User: The target is an archaeal TfoX N-terminal domain-containing protein: MKIPRPDKESVDLFQSLVPKDDRVTVRPMFGNISAFVNGNMFFGVFGNDLFVRLSSKGQLELLKNKGSSMLEPMKGKPMKDYVVLPNTWRARPETVRSWISKSLEWSSKLPPRKAKK

The starting design is a 67-residue minibinder: MLSAEQISEILKIFKPVEEHKVVFLYLSRNASAEELLNDPEFQQLIEEFRNMEGEEAAEEVLRVLRQ

Here is the predicted structure of the unmutated complex.
Amino acid sequence: MKIPRPDKESVDLFQSLVPKDDRVTVRPMFGNISAFVNGNMFFGVFGNDLFVRLSSKGQLELLKNKGSSMLEPMKGKPMKDYVVLPNTWRARPETVRSWISKSLEWSSKLPPRKAKK
Amino acid sequence: MLSAEQISEILKIFKPVEEHKVVFLYLSRNASAEELLNDPEFQQLIEEFRNMEGEEAAEEVLRVLRQ
Repeated sequence: MKIPRPDKESVDLFQSLVPKDDRVTVRPMFGNISAFVNGNMFFGVFGNDLFVRLSSKGQLELLKNKGSSMLEPMKGKPMKDYVVLPNTWRARPETVRSWISKSLEWSSKLPPRKAKK
Repeated sequence: MLSAEQISEILKIFKPVEEHKVVFLYLSRNASAEELLNDPEFQQLIEEFRNMEGEEAAEEVLRVLRQ
């Protein structure tokens, strides 16, 4: 079975949207890419979908937008707290950056996740 | 297909590594336990998890798949 991979446009878009913030790290994940703060994933690309991690309130607000949905790699099993951004927002990068910024600020308050291996 | 209980238990084991949950759920959407155990992508997922969280954690995932 083959894990989806982002096309060049999605990779370039992800990279252009990563916050310029010393707290943020980016690393590949099985052909996809994600951004982390204090070891907590908060923004990423899976296939050609951009997603962000949000508070419960943030999730409800983002989900009001057409084309937004929970990140759901297996149908019926959404990833808790992760919401896919509408693909139509690729033409509106400032809107996307606003949501990524909200995600970073909220996720930066989560308990640190540090692998000791 | 994996049972709901197997999926839930494995997601708990992967809790420290959110990106592994994404990949695990994707690979499991259309696969039996035997298919996963023989899948090169899943084998890579387990090997990376073993390197991050240790042999015991990796073996627990495999044990759940075999039940």

Where do they meet?

Advisor: The binder's helix 2 lies across a largely hydrophobic surface, formed by target Met29, Phe36, Phe46 and Tyr82 in strands and Ile3, Pro73, Met74 and Met79 in loops. Binder Glu19 forms a salt bridge with target Arg27, while helix 4 gathers around target Phe30. Every structure and binding outcome described here is predicted rather than measured.

User: What does V22M, in the binder's helix 2, do to binding?

Advisor: Predicted binding becomes stronger. Valine touches target Phe46, Pro73 and Met79; methionine trades Pro73 for Phe51. Its longer, flexible side chain probably reaches further into this hydrophobic patch, outweighing contacts lost by binder Leu25 and Asp39. This mutant becomes the working design.

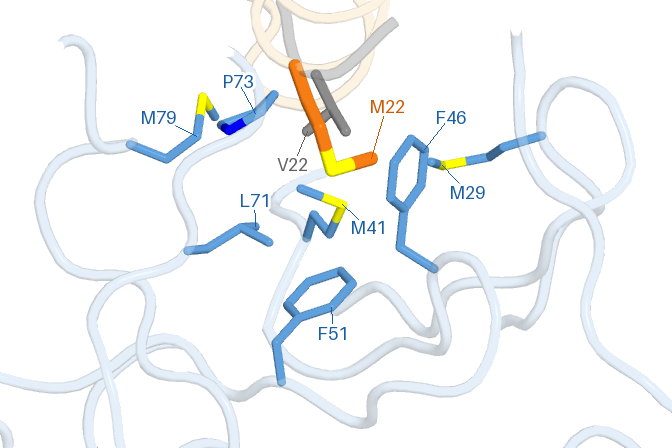
V22M, with the old side chain gray, the new one orange, and target residues including Phe46, Phe51 and Met79 blue. In every panel, a dashed line is a polar contact in that particular model; a bond that most other predictions lack is treated as absent in the text.

User: Is the I7K mutant a stronger or weaker binder than the working design?

Advisor: A stronger one, by prediction. Both side chains pack from helix 1 against target Met74, and the mutant adds contacts from binder Leu25 to target Met79 and binder Glu41 to target Lys2. Lysine's hydrocarbon stem may preserve the packing while its charge faces water. I7K is carried forward.

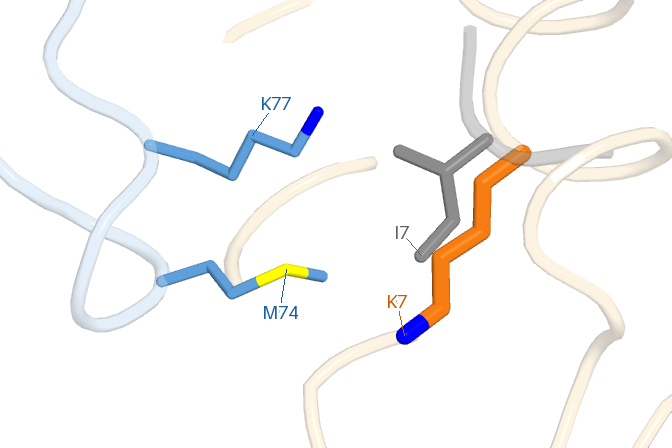
I7K beside target Met74 and Lys77.

User: Is P16W with L25I likely to gain or lose affinity?

Advisor: Likely to lose a great deal. In the working design, the backbone of binder loop residue Pro16 hydrogen-bonds to target Arg113, and Leu25 in helix 2 meets target Pro73, Met74 and Met79. The mutant cannot be placed reliably, and neither substitution can be blamed alone.

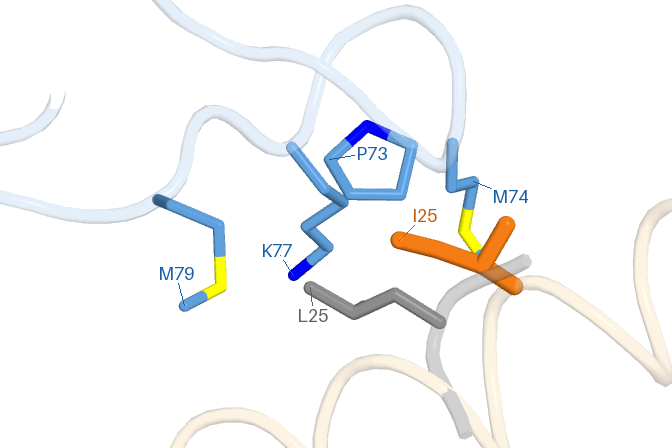
L25I overlaid on the earlier pose, near target Pro73, Met74 and Met79.

User: How does a mutant with Q44E and E48D bind by comparison?

Advisor: It is predicted to bind more weakly. Both helix 4 positions touch target Phe30 before and after, so the contacts leave the decline unexplained.

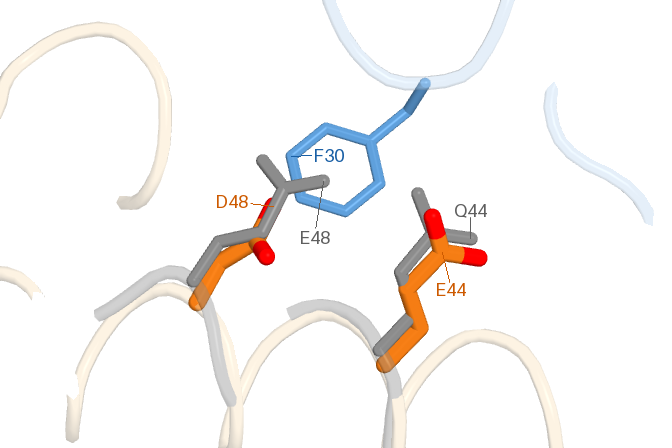
Q44E and E48D around target Phe30.

User: Does R29K make the binder stickier?

Advisor: No, it is modelled as less sticky. Lysine keeps this helix 2 position's charge and its contact with target Met74, though binder Glu41 loses target Lys2. Arginine's broad, flat end may cover the methionine better.

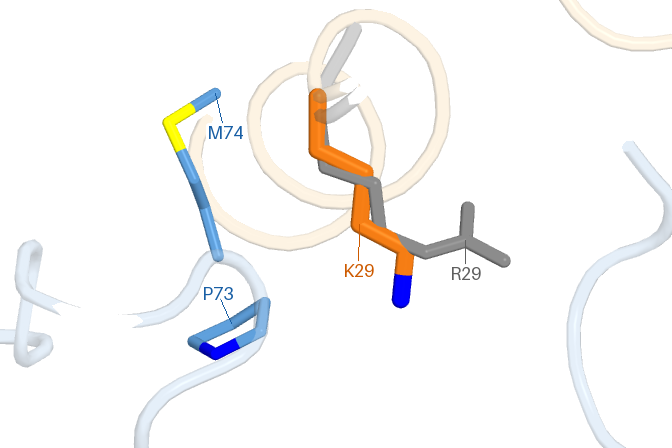
R29K near target Pro73 and Met74.

User: What consequence does E19W have?

Advisor: Predicted binding becomes far weaker. In the working design, Glu19 in helix 2 forms salt bridges with target Arg27 and Arg113 and rests against Met29, Phe36 and Met41. With tryptophan, no dependable bound arrangement emerges, plausibly because the bulky, neutral ring cannot replace that charge pairing.

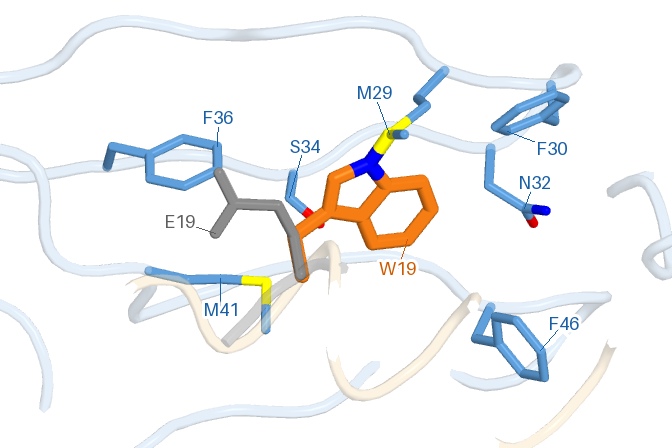
E19W among target Met29, Phe36 and Met41.

User: Which describes the Q44R mutant, stronger or weaker?

Advisor: Weaker, in the prediction. Arginine retains glutamine's contact with target Phe30 but brings a positive charge close to target Arg5, so repulsion is a likely cause. Binder Glu41 also loses its contact with target Lys2 and its hydrogen bond to the Ile3 backbone, although binder Asp39 gains one to target Met1.

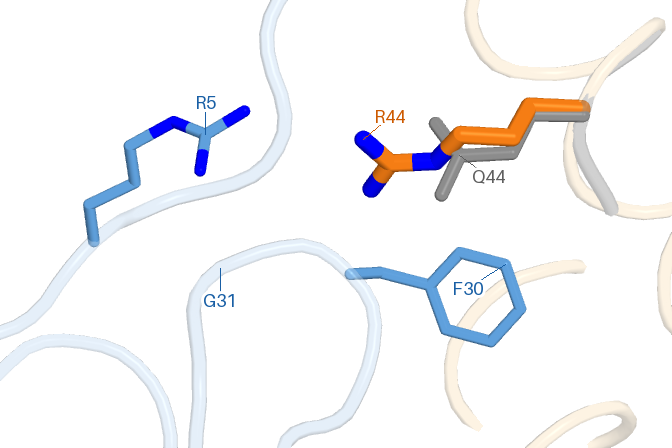
Q44R beside target Arg5 and Phe30.

User: Should L25V gain or lose affinity?

Advisor: It is expected to lose heavily. Leucine spans target Pro73, Met74 and Met79, whereas the valine mutant has no convincing placement. Valine is shorter and branches next to the backbone, which suits helices less well. The earlier isoleucine shares that branching, suggesting that shape matters as well as hydrophobicity.

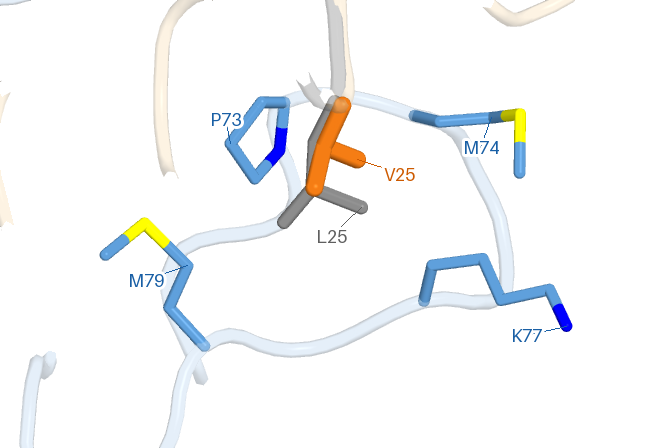
L25V facing target Pro73, Met74 and Met79.

User: Describe binding with Y26R and Q44R together.

Advisor: It is computed to be much weaker. Binder Tyr26, in helix 2, normally lies against target Ile3, Pro4, Phe46 and Pro73, and binder Gln44 against target Phe30. The mutant's contacts are too uncertain to read. Q44R alone costs less, which suggests that Y26R adds to the damage.

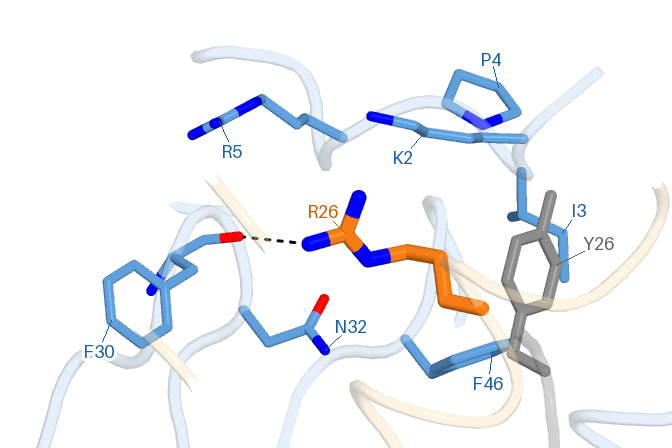
Y26R with target Ile3, Pro4 and Phe46.

User: Do E19D and E41D make it stickier?

Advisor: No, less sticky by prediction. Binder Asp19 keeps the salt bridge to target Arg27 but loses Arg113 and Met41. In helix 4, Asp41 touches target Ile3 and Phe30 but lacks glutamate's Arg5 salt bridge and Ile3 backbone hydrogen bond. The shorter acids may lack reach, though their effects are not separated and neighboring contacts also shift.

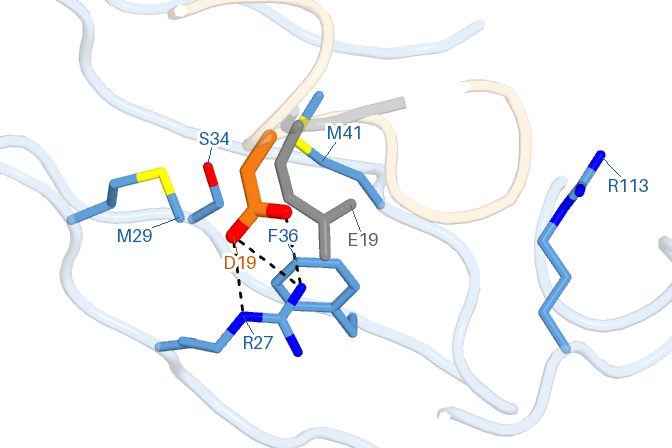
E19D near target Arg27, Phe36 and Arg113.

User: How does E48M affect binding?

Advisor: Predicted binding weakens sharply. Methionine sits against target Phe30 just as glutamate does, and the contacts offer no reason for so large a loss.

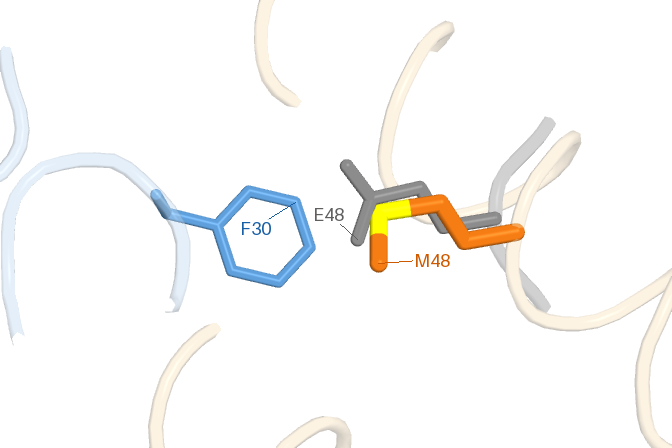
E48M next to target Phe30.

User: Do E18P and M52E give a stronger binder or a weaker one?

Advisor: A stronger one, as modelled. Early in helix 2, where proline is more easily accommodated, position 18 keeps target Tyr82 and gives up Met79. In helix 4, position 52 exchanges packing against target Lys116 for a salt bridge with Arg113. That pairing may help, but neither substitution is tested alone. Both join the working design.

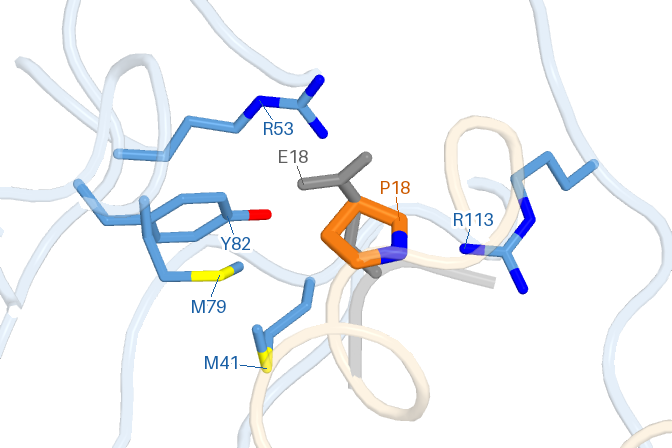
E18P near target Met79 and Tyr82.

User: Is Y26V likely to raise or lower affinity?

Advisor: Neither; predicted affinity roughly holds. Valine keeps target Ile3, Phe46 and Pro73 and swaps Pro4 for Lys2, so a smaller hydrophobic group apparently suffices. Binder Met22 shifts from target Phe51 to Pro73, and binder Lys7 and Leu25 lose target Met74. The working design retains tyrosine.

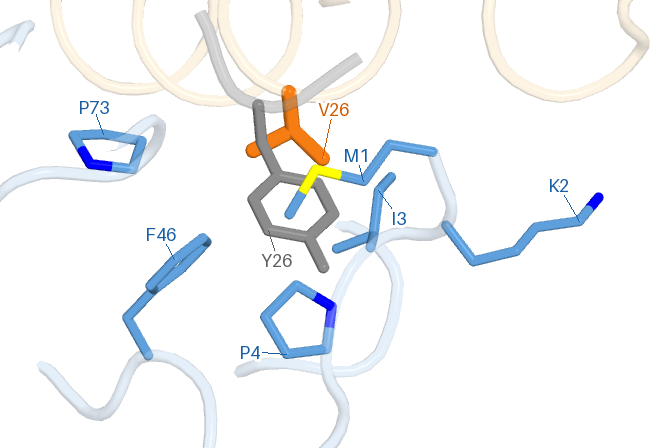
Y26V among target Ile3, Phe46 and Pro73.

User: How does the S28Y mutant compare?

Advisor: It is predicted to bind far more weakly. Serine in helix 2 only grazes target Met74. Tyrosine packs against it, while binder Lys7 and Leu25 lose their hold on it. The large ring may disrupt more useful packing than it supplies.

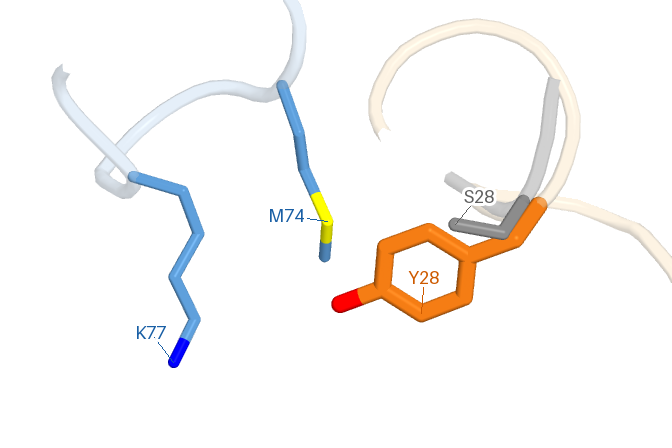
S28Y beside target Met74 and Lys77.

User: Is the binder stickier with E19Y and Y26I?

Advisor: No, it is expected to be much less sticky. The working design pairs Glu19 with target Arg113 and sets Tyr26 against the patch around target Phe46; the mutant yields no trustworthy complex. Since valine is tolerated at 26 and tryptophan is not at 19, E19Y is the likelier cause, though unproven.

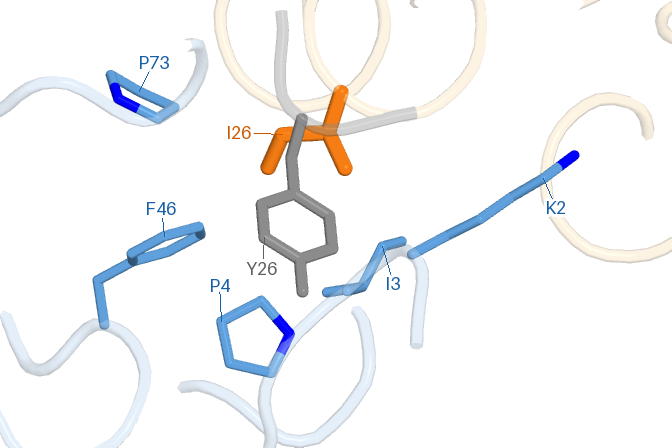
Y26I near target Ile3, Pro4 and Phe46.

User: What happens to binding with E19P and V23I?

Advisor: It becomes far weaker in the prediction. Beforehand, binder Glu19 bridges to target Arg113 and Val23, also in helix 2, touches target Phe30; afterwards, the binder's position is uncertain. Proline removes the charge and may distort the helix, but isoleucine could contribute too.

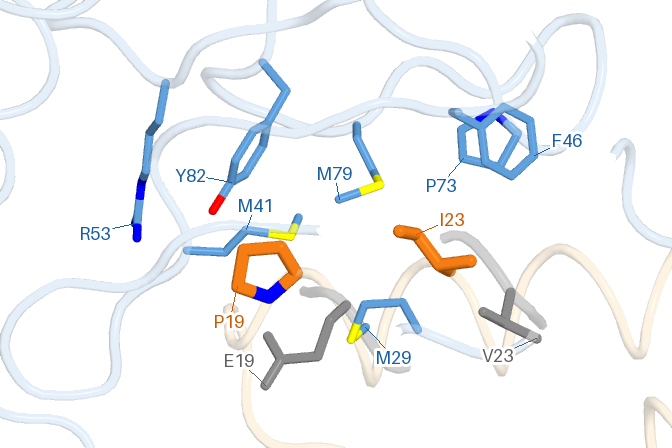
E19P and V23I with target Met29, Met41 and Phe46.

User: Is a mutant with L11Q and E48Y stronger or weaker?

Advisor: Neither; it is modelled as about equivalent. Position 11 in helix 1 only brushes target Lys77 either way, and binder Tyr48 keeps glutamate's contact with target Phe30. Ring-to-ring packing might explain why tyrosine fares better than methionine, but L11Q complicates the comparison. Neither is carried forward.

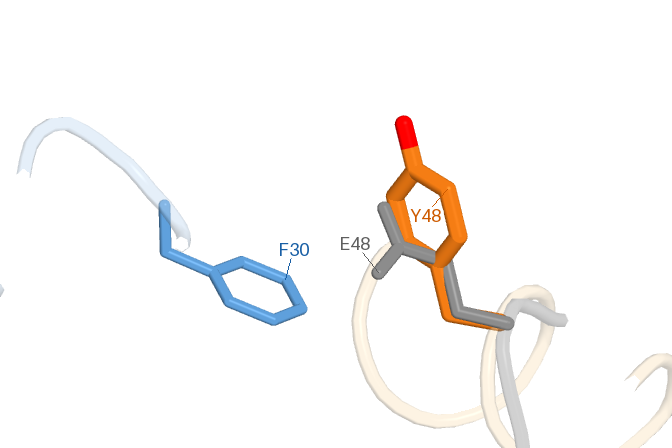
E48Y against target Phe30.

User: Would Y26H gain or lose affinity?

Advisor: It is expected to lose affinity. Histidine still packs against target Ile3, Pro4 and Phe46 and adds hydrogen bonds to the backbone of target Lys2 and Pro73. Those bonds may not repay the cost of withdrawing a more polar ring from water.

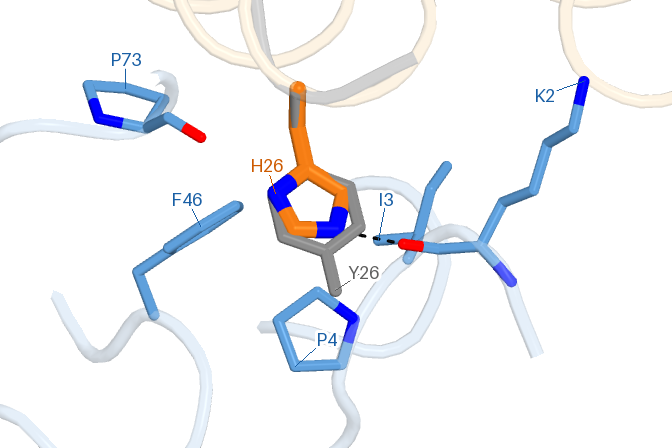
Y26H among target Lys2, Phe46 and Pro73.

User: Does Y26R alone make the binder stickier?

Advisor: No, far less sticky by prediction. The binder sits differently, and arginine merely skims target Met74, with tyrosine's contacts gone. Together with valine and histidine, this suggests the patch prefers hydrophobic surface and accommodates a positive charge poorly.

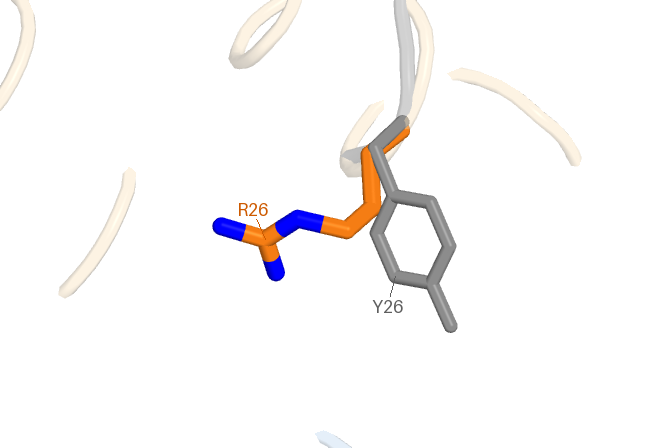
Y26R, with the old binder overlaid on the new pose.

User: Which design comes out best overall?

Advisor: The one carrying I7K, E18P, V22M and M52E, which is predicted to bind far better than the start, with a confidently modelled interface.

Its sequence is: MLSAEQKSEILKIFKPVPEHKMVFLYLSRNASAEELLNDPEFQQLIEEFRNEEGEEAAEEVLRVLRQ

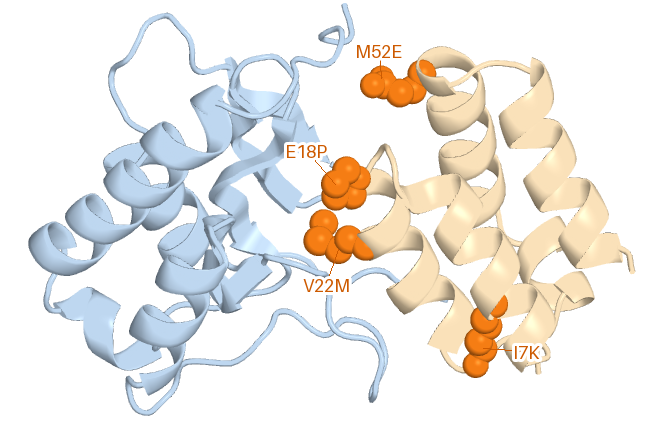
The final complex, with the target pale blue, the binder pale orange, and side chains that differ from the start as orange spheres.

User: What does this target want from a binder?

Advisor: The predictions favor a hydrophobic face on helix 2, flanked by acids that reach the target's arginines. That face has methionine at 22 reaching target Phe46 and Phe51, leucine at 25 against the target's Pro73 to Met79 loop, and tyrosine or valine at 26 against target Ile3 and Phe46. Binder Lys7 and Arg29 are preferred beside target Met74.

Among the acids, binder Glu19 and Glu52 pair with target Arg113, and binder Glu41 with target Arg5; the benefit of Glu52 is seen only alongside Pro18. Helix 4 covers target Phe30 with Gln44, Leu45 and Glu48.

In the binder, the predictions argue against replacing Glu19, branching next to the backbone at 25, histidine or arginine at 26, a bulky ring at 28, a positive charge at 44, and methionine at 48.